Client: The binder is a 63-residue minibinder. The target is the Activator of Hsp90 ATPase homologue 1/2-like C-terminal domain-containing protein from Xanthomonadales.
Target sequence: MARTTLQADLAERQVILTRDFQAPRELVFQAFTDAGALARWWGPHGFNTEIVENQVQAGGRYHFVMRDGEGNAYPVRGQYVEVTPPGRLVMTDDCSCMPPEWLREHAADEMARGEAIVNTSVTTFEDLGDGRTRMRMEITCPNNRLRDGLVKAGMNEGWGESFEKLDAALRTP
Starting binder sequence: DERRERAREVVRDLVRAYYRHHGIEASEEEIREKTEEILSKLPEPLLRYPYLLIYVYLNFLGN

Predicted structure:
């Protein structure tokens, strides 16, 4: 099976993730916003994801909790900044859940200034024709050090695993 | 494998950050030993997906 794998590129304070899906962009966009779909694909293999809150509108909050079956919970929280079906989503990821020591190491200046530490993703869905979609996710971090720390920790591989689950879900009506 | 090595790197960085911010002097050998101790106690999913360690790990082990 020839399928597009996740491509990751770096830019100033950014990671840019690109992957093609064998589905129309309306279905891909729906999978990125529908609570039922998100619960099926969000998170790498081995995790079950609970959708605690998912207010899919500008200013709306989201709160997902990945659980590993060992009693541990891994929350992800943020806000939708822009929701423009079927082509564009802008979301924040609130980094305040991260260990304080790690944040001090990677965002010291921002923390000292009292700034909220958030990553912002801009995700676009391009219609490639023939029922195919190109997803491009631009993740902007507060600084290069935090961006590098997340990449070193395997963030791109984590997204790659989740997108494999999404691809499988889109292939099975 | 690659994921386990990446988990080791992440844990090592977290141990160094913890020691630095708590004023604990440690040799590279002491950091390595603490890193392996922590790795031996991690659930398998965290070893496979180490970026998740950033969200919860230090709160469990260092606080």
How does this starting design sit on the target?

Consultant: Mainly through two of its helices. Along the first, charged side chains pair with opposite charges on the target: the binder's Arg6 with Glu157, Asp13 with Lys152, Arg20 with Glu105. The last helix is greasier, with Leu52 against the target's Phe47 and Tyr74, and Ile54 against Met98 and Trp102. In the loop just before it, Tyr49 reaches Pro44, Phe47 and Glu161. Every binding effect we discuss, like every structure, is a computational prediction, not a measurement.

Client: The first round changes Ile54, in the last helix, where it lies against the target's Met98 and Trp102. Give a verdict on I54L: tighter, looser, or same predicted binding?

Consultant: Tighter, by prediction, so I54L joins the parent sequence. Leu54 keeps both contacts, and the binder's Pro45 now also meets Glu70. Leucine is as greasy as isoleucine and only shaped differently, so a slightly better fit is a plausible reason, though the contacts don't prove it.

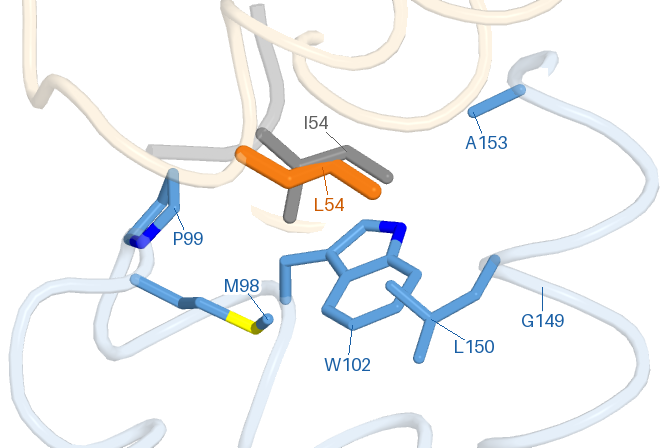
I54L in close-up, with the old side chain gray, the new one orange and target residues including Met98 and Trp102 blue. Dashes in these pictures mark polar contacts in a single prediction; the description keeps to bonds found in a majority of the models.

Client: Next is Ala17, in the middle of the first helix, a small residue against the target's Glu101 and Glu105. Should I expect A17R to boost binding?

Consultant: No, expect a steep predicted decline; the parent sequence stands. The model cannot place Arg17 reliably, even with two acidic target residues nearby. Perhaps the long side chain is simply too big for this spot, whatever its charge.

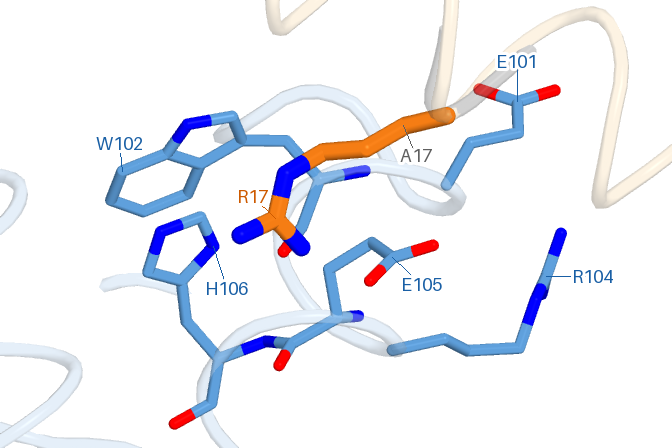
A17R laid onto the earlier design's pose, near the target's Glu101, Trp102 and Glu105.

Client: Now two changes in the first helix. Arg6 pairs with the target's Glu157 and touches Ala153 and Gly154, while Tyr18 rests on Glu101. Imagine a version that differs from the parent sequence only by R6Y and Y18H. How would its affinity compare?

Consultant: Lower predicted affinity, so neither change is kept. Tyr6 rests on Lys152 and can no longer pair with Glu157, and His18 has only a faint contact with Glu101. Losing a positive charge opposite an acid is a likely cost, but this round cannot divide the blame.

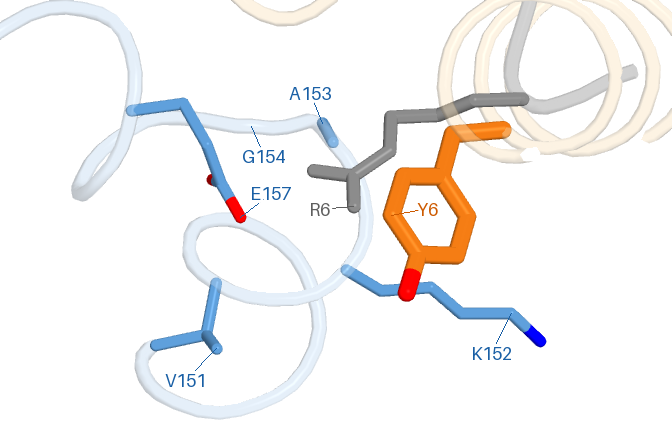
R6Y beside the target's Lys152, Gly154 and Glu157.

Client: Tyr49, in the loop, touches the target's Pro44, Phe47 and Glu161, with a hydrogen bond to Glu161. Is Y49N a favourable change for binding?

Consultant: Yes, strongly favourable by prediction, and Y49N is carried forward. Asn49 keeps Pro44 and Phe47 but gives up Glu161. The whole pose shifts, and the binder's Glu9 gains a salt bridge with Lys152 while Arg3 loses one with Glu161. The contacts don't account for so large a gain; a smaller side chain may let the binder settle better.

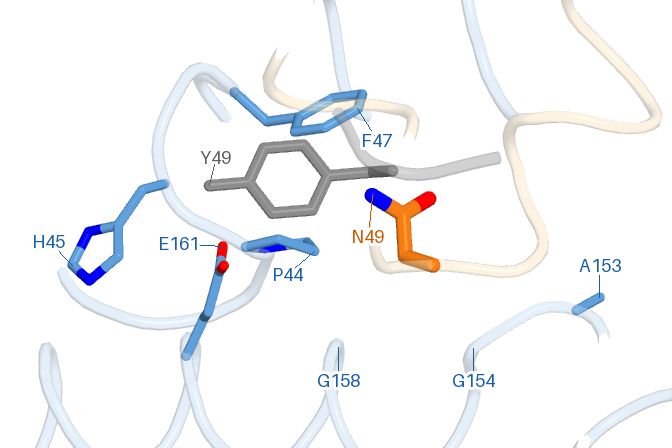
Y49N near the target's Pro44, Phe47 and Glu161.

Client: Tyr55, in the last helix, lies against the target's Asn72. Give a verdict on Y55F: tighter, looser, or same?

Consultant: About the same predicted binding, so the parent sequence keeps Tyr55. Phe55 still lies against Asn72. The two side chains differ only by a hydroxyl, and the aromatic ring seems to be enough here.

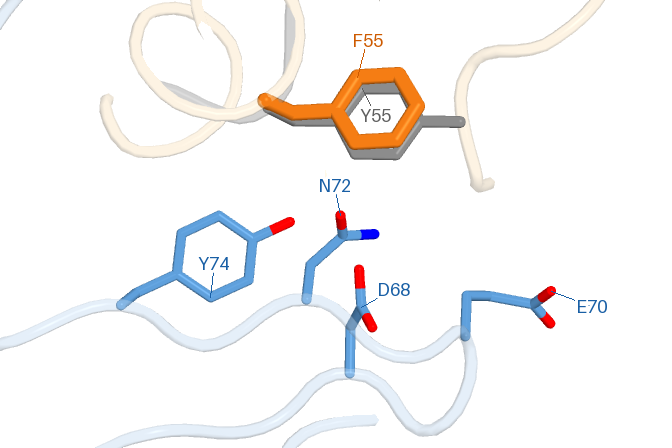
Y55F near the target's Glu70, Asn72 and Tyr74.

Client: Back to the loop, where Asn49 touches the target's Pro44 and Phe47. Should I expect N49G to boost binding?

Consultant: No, expect a predicted decline; Asn49 stays. Gly49 loses both contacts and only grazes Ala153 and Gly154, and the neighbouring Arg48 loses a backbone hydrogen bond to Gly158. Glycine has no side chain to offer Pro44 or Phe47, which probably matters.

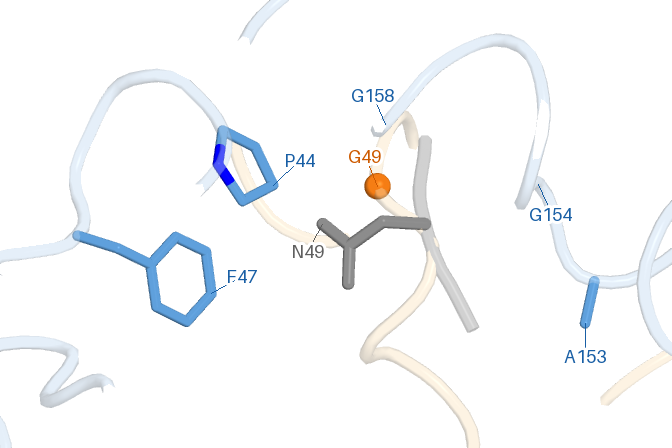
N49G near the target's Pro44, Phe47 and Gly158.

Client: The next round goes the other way in size. Asn49 still sits on the target's Pro44 and Phe47, and Arg6, in the first helix, rests on Lys152. Imagine a version that differs from the parent sequence only by R6W and N49W. How would its affinity compare?

Consultant: Much lower predicted affinity, and both changes are dropped. Trp6 makes a hydrogen bond to the backbone of Lys152, while Trp49 only skims several residues, Phe47 and Glu161 among them. The salt bridge between the binder's Glu9 and Lys152 also goes. Trp49 may be too bulky for the loop, but the two changes cannot be separated.

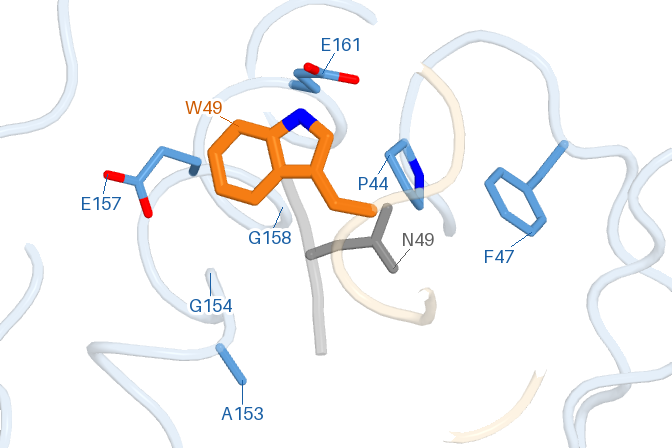
N49W near the target's Pro44, Phe47 and Glu161.

Client: Tyr18, in the first helix, touches the target's Glu101. Leu58, near the end of the last helix, has no steady contact with the target. Is the pair Y18H and L58N favourable?

Consultant: Neutral: predicted binding is about unchanged, so the parent sequence stays as it is. His18 still touches Glu101 and adds a hydrogen bond to it, while Asn58 remains without a steady partner. Histidine is polar enough to stand in for tyrosine beside an acid, which may be why little changes.

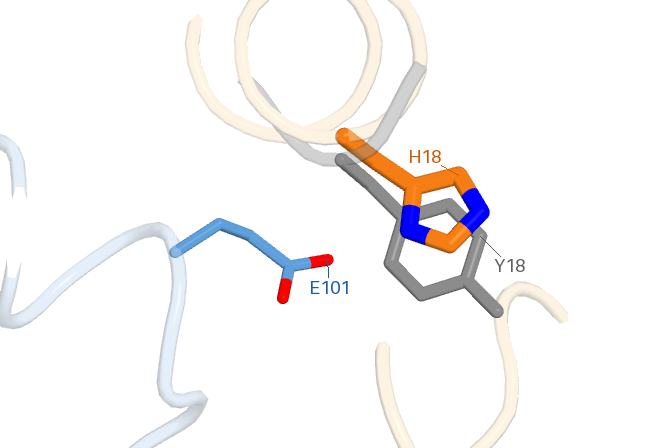
Y18H beside the target's Glu101.

Client: Ala17 comes up again, touching the target's Glu105, together with His22, further along the same helix, which contacts and hydrogen-bonds Glu101. Give a verdict on A17W with H22R: tighter, looser, or same?

Consultant: Looser, by prediction, and neither is kept. Trp17 actually gains contacts, reaching Glu101, Trp102, Glu105 and His106, but Arg22 barely meets Glu101, and the binder's Tyr18 and His21 lose contacts of their own. A large residue at 17 may crowd its neighbours, though H22R could share the blame.

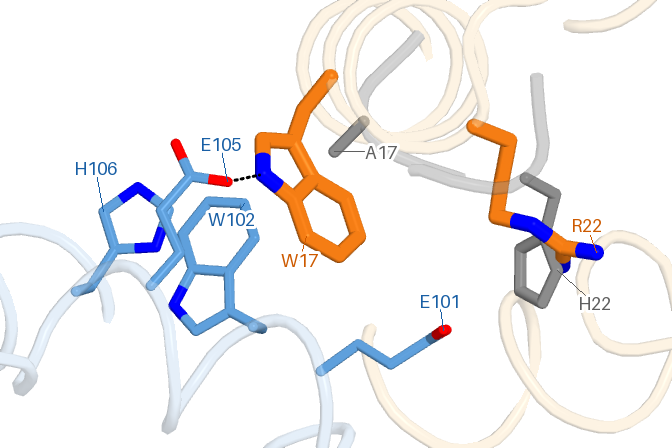
A17W and H22R near the target's Glu101, Trp102 and Glu105.

Client: Tyr51, early in the last helix, lies against the target's Met66 and Tyr74. Should I expect Y51P to boost binding?

Consultant: No, expect a large predicted decline; Tyr51 stays. Pro51 touches Phe47 and Tyr74 but not Met66, and Arg48 loses its contacts with Glu161 and Gly158. Proline has no aromatic ring to set against these greasy residues, a likely part of the loss.

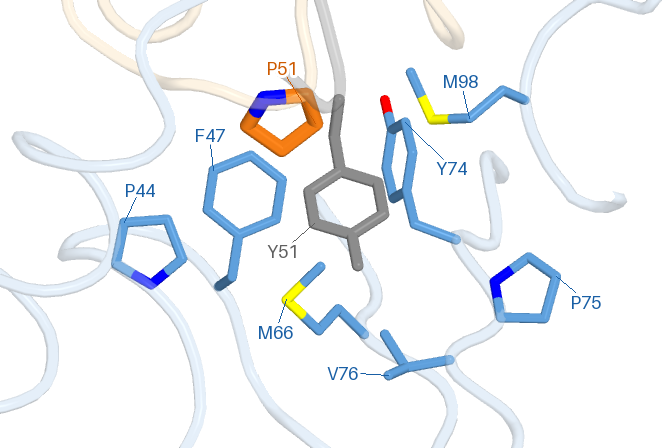
Y51P near the target's Phe47, Met66 and Tyr74.

Client: Two neighbours near the end of the last helix come next. Leu58 still has no steady contact, and Asn59 hydrogen-bonds the target's Asn72. Imagine a version that differs from the parent sequence only by L58Y and N59K. How would its affinity compare?

Consultant: Higher predicted affinity, and both changes are carried forward. Tyr58 only brushes Cys97, and Lys59 keeps the hydrogen bond to Asn72. Nearby, Tyr55 now hydrogen-bonds Glu70. Lysine's positive charge may suit a surface with Glu70 close by, but the gain belongs to the pair, not to either change alone.

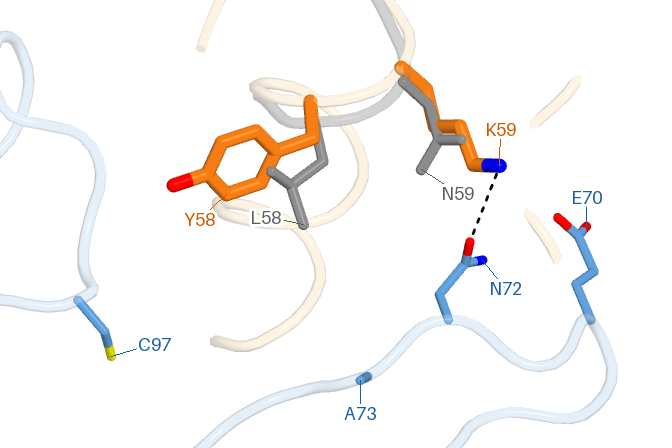
L58Y and N59K near the target's Glu70, Asn72 and Cys97.

Client: So Tyr55 now touches the target's Glu70 and hydrogen-bonds it. Is Y55H favourable?

Consultant: No, unfavourable by prediction, and Tyr55 stays. The pose shifts, and His55 turns up against Tyr74, with a hydrogen bond to the backbone of Pro75. It loses Glu70 altogether, and the smaller ring may not make up for that.

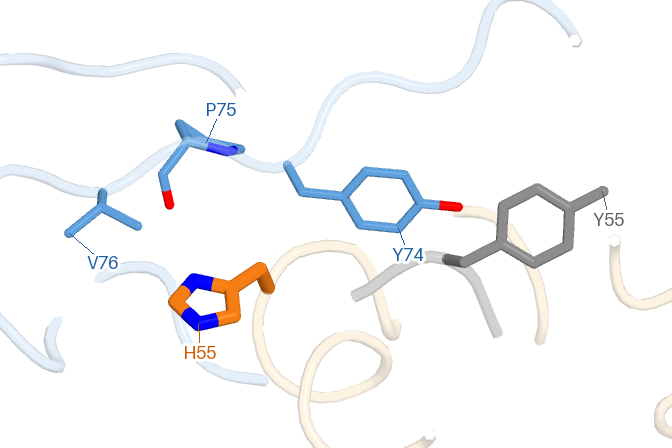
Y55H, with the old binder laid onto the new pose, near the target's Tyr74 and Pro75.

Client: The same Tyr55, still on Glu70, changes again, this time along with Leu14, in the first helix, which lies against the target's Pro99 and Trp102. Give a verdict on L14K with Y55E: tighter, looser, or same?

Consultant: Much looser, by prediction; both are rejected. Lys14 has only a slight contact with Pro99, and Glu55 grazes Tyr74, Pro75 and Cys97 without keeping Glu70. The pose shifts as well. Putting a charge where a greasy side chain met Pro99 and Trp102 is a probable cost, as is an acid near Glu70, but the round can't rank them.

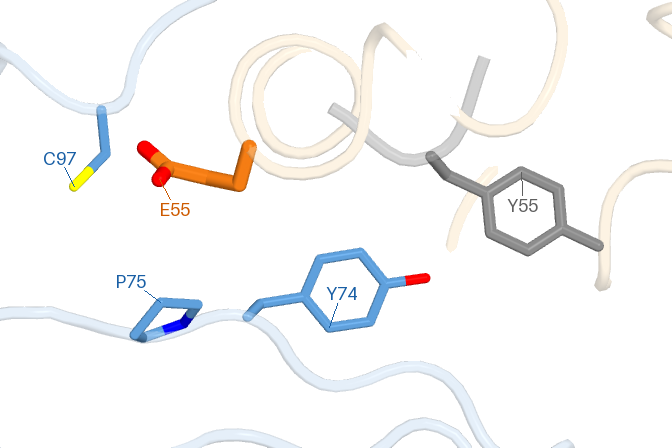
Y55E, with the old binder laid onto the new pose, near the target's Tyr74, Pro75 and Cys97.

Client: Pro45, in the third helix, touches the target's Gly46. Should I expect P45E to boost binding?

Consultant: No, expect no real change in predicted binding; Pro45 stays. Glu45 meets Phe47 and hydrogen-bonds the backbone of Gly69, but its negative charge comes close to that of Asp68. Those effects may roughly cancel.

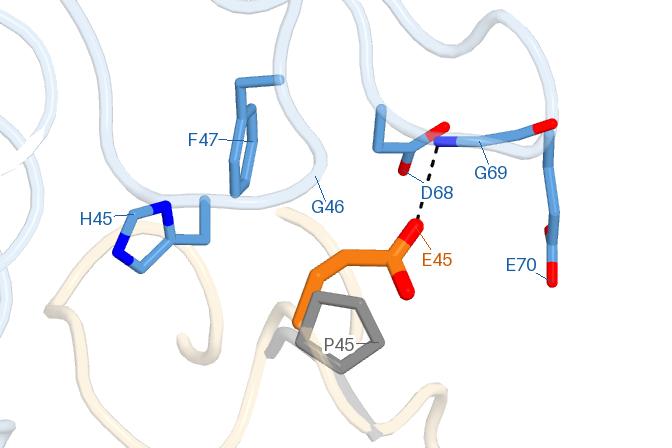
P45E near the target's Phe47, Asp68 and Gly69.

Client: Leu14 returns, on Pro99 and Trp102, with Leu53, in the last helix, which touches the target's Met98, Pro99 and Trp102. Imagine a version that differs from the parent sequence only by L14V and L53W. How would its affinity compare?

Consultant: Far lower predicted affinity, so both leucines stay. The model can't settle either new side chain. Valine is smaller than leucine and tryptophan much larger, so the greasy patch around Trp102 may be poorly filled, though which change does more harm is unknown.

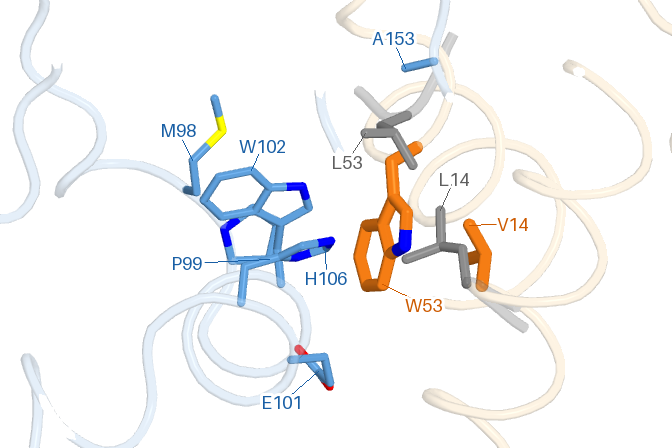
L14V and L53W near the target's Met98, Pro99 and Trp102.

Client: Glu9, in the first helix, only lightly touches the target's Lys152. Is E9L favourable?

Consultant: Neutral: the predicted affinity hardly moves, and Glu9 stays. Leu9 touches Lys152 just as lightly. With so little contact before or after, the lost charge seems to cost little.

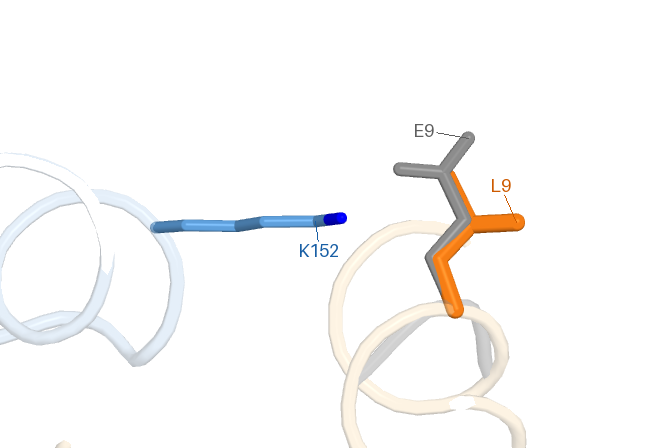
E9L beside the target's Lys152.

Client: Tyr51 is changed once more, from a position against the target's Phe47, Met66 and Tyr74. Give a verdict on Y51I: tighter, looser, or same?

Consultant: Much looser, by prediction; Tyr51 stays. Ile51 still touches all three residues, but the binder's Asn49 loses Pro44 and Phe47. Isoleucine is greasy but has no aromatic ring, and the ring may be what this spot needs.

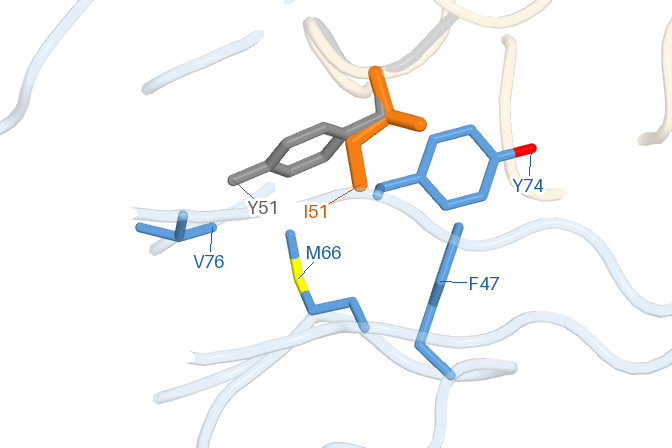
Y51I near the target's Phe47, Met66 and Tyr74.

Client: Leu54 now touches the target's Tyr74, Cys97, Met98 and Pro99. Should I expect L54I to boost binding?

Consultant: No, expect about the same predicted binding; Leu54 stays. Ile54 keeps all but Pro99. The two side chains are equally greasy and alike in size, so either seems to serve in this context, even though leucine was favoured in the original one.

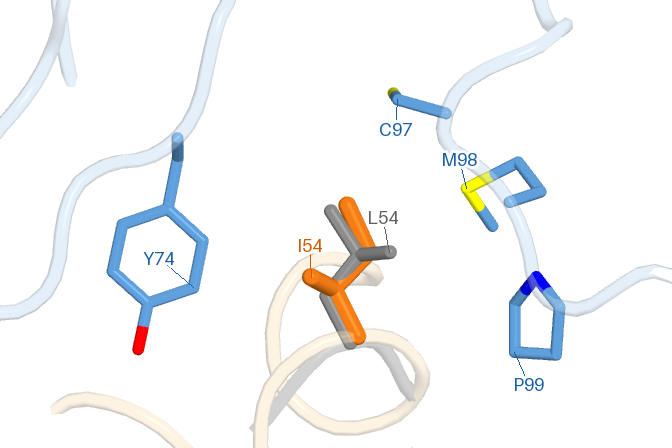
L54I near the target's Tyr74, Cys97, Met98 and Pro99.

Client: Which sequence comes out best overall?

Consultant: The parent sequence as it now stands, carrying Y49N, I54L, L58Y and N59K. It is predicted to bind far better than the starting design.
Best binder sequence: DERRERAREVVRDLVRAYYRHHGIEASEEEIREKTEEILSKLPEPLLRNPYLLLYVYYKFLGN

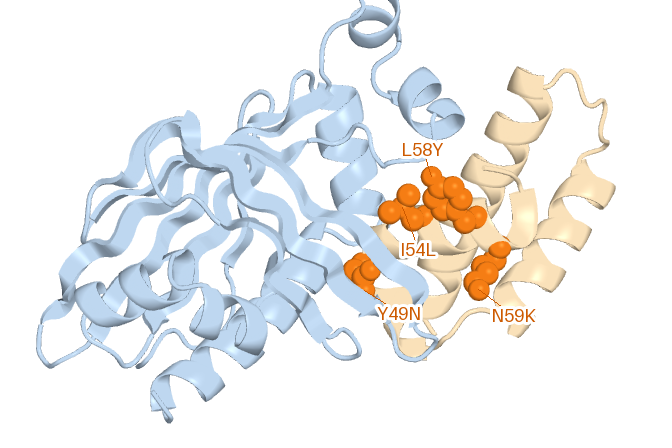
The whole complex, with the target pale blue, the binder pale orange and the side chains that differ from the starting design shown as orange spheres.

Client: What does this target want from a binder?

Consultant: The predictions favor a greasy, aromatic last helix beside a first helix with well-placed charges. At 51, keep tyrosine: both proline and isoleucine cost a lot against Phe47, Met66 and Tyr74. At 55, an aromatic ring suits the site; phenylalanine matched tyrosine in an earlier parent sequence, while histidine did worse, and glutamate fared badly alongside L14K. Leucines at 14 and 53 fill the patch around Pro99 and Trp102, though their changes were only tried in combination. At 54, leucine or isoleucine will do.

In the loop, asparagine at 49 is favored over tyrosine and glycine, and tryptophan looks poor, though it was tried only with R6W. On the first helix, keep 17 small, since arginine is strongly disfavored and tryptophan, paired with H22R, also lost ground. Arginine at 6 suits the acidic Glu157, though both replacements came with other changes. Asp13 facing Lys152 and Arg20 facing Glu105 look sensible by charge, but neither was tested.

Positions 9 and 45 tolerate change, and 18 seems to as well. Tyrosine at 58 with lysine at 59 helps as a pair. Above all, avoid bulk at 17, the loss of the aromatic ring at 51, and the assumption that more contacts mean tighter binding: Trp17 gained several in a round that was predicted to bind worse.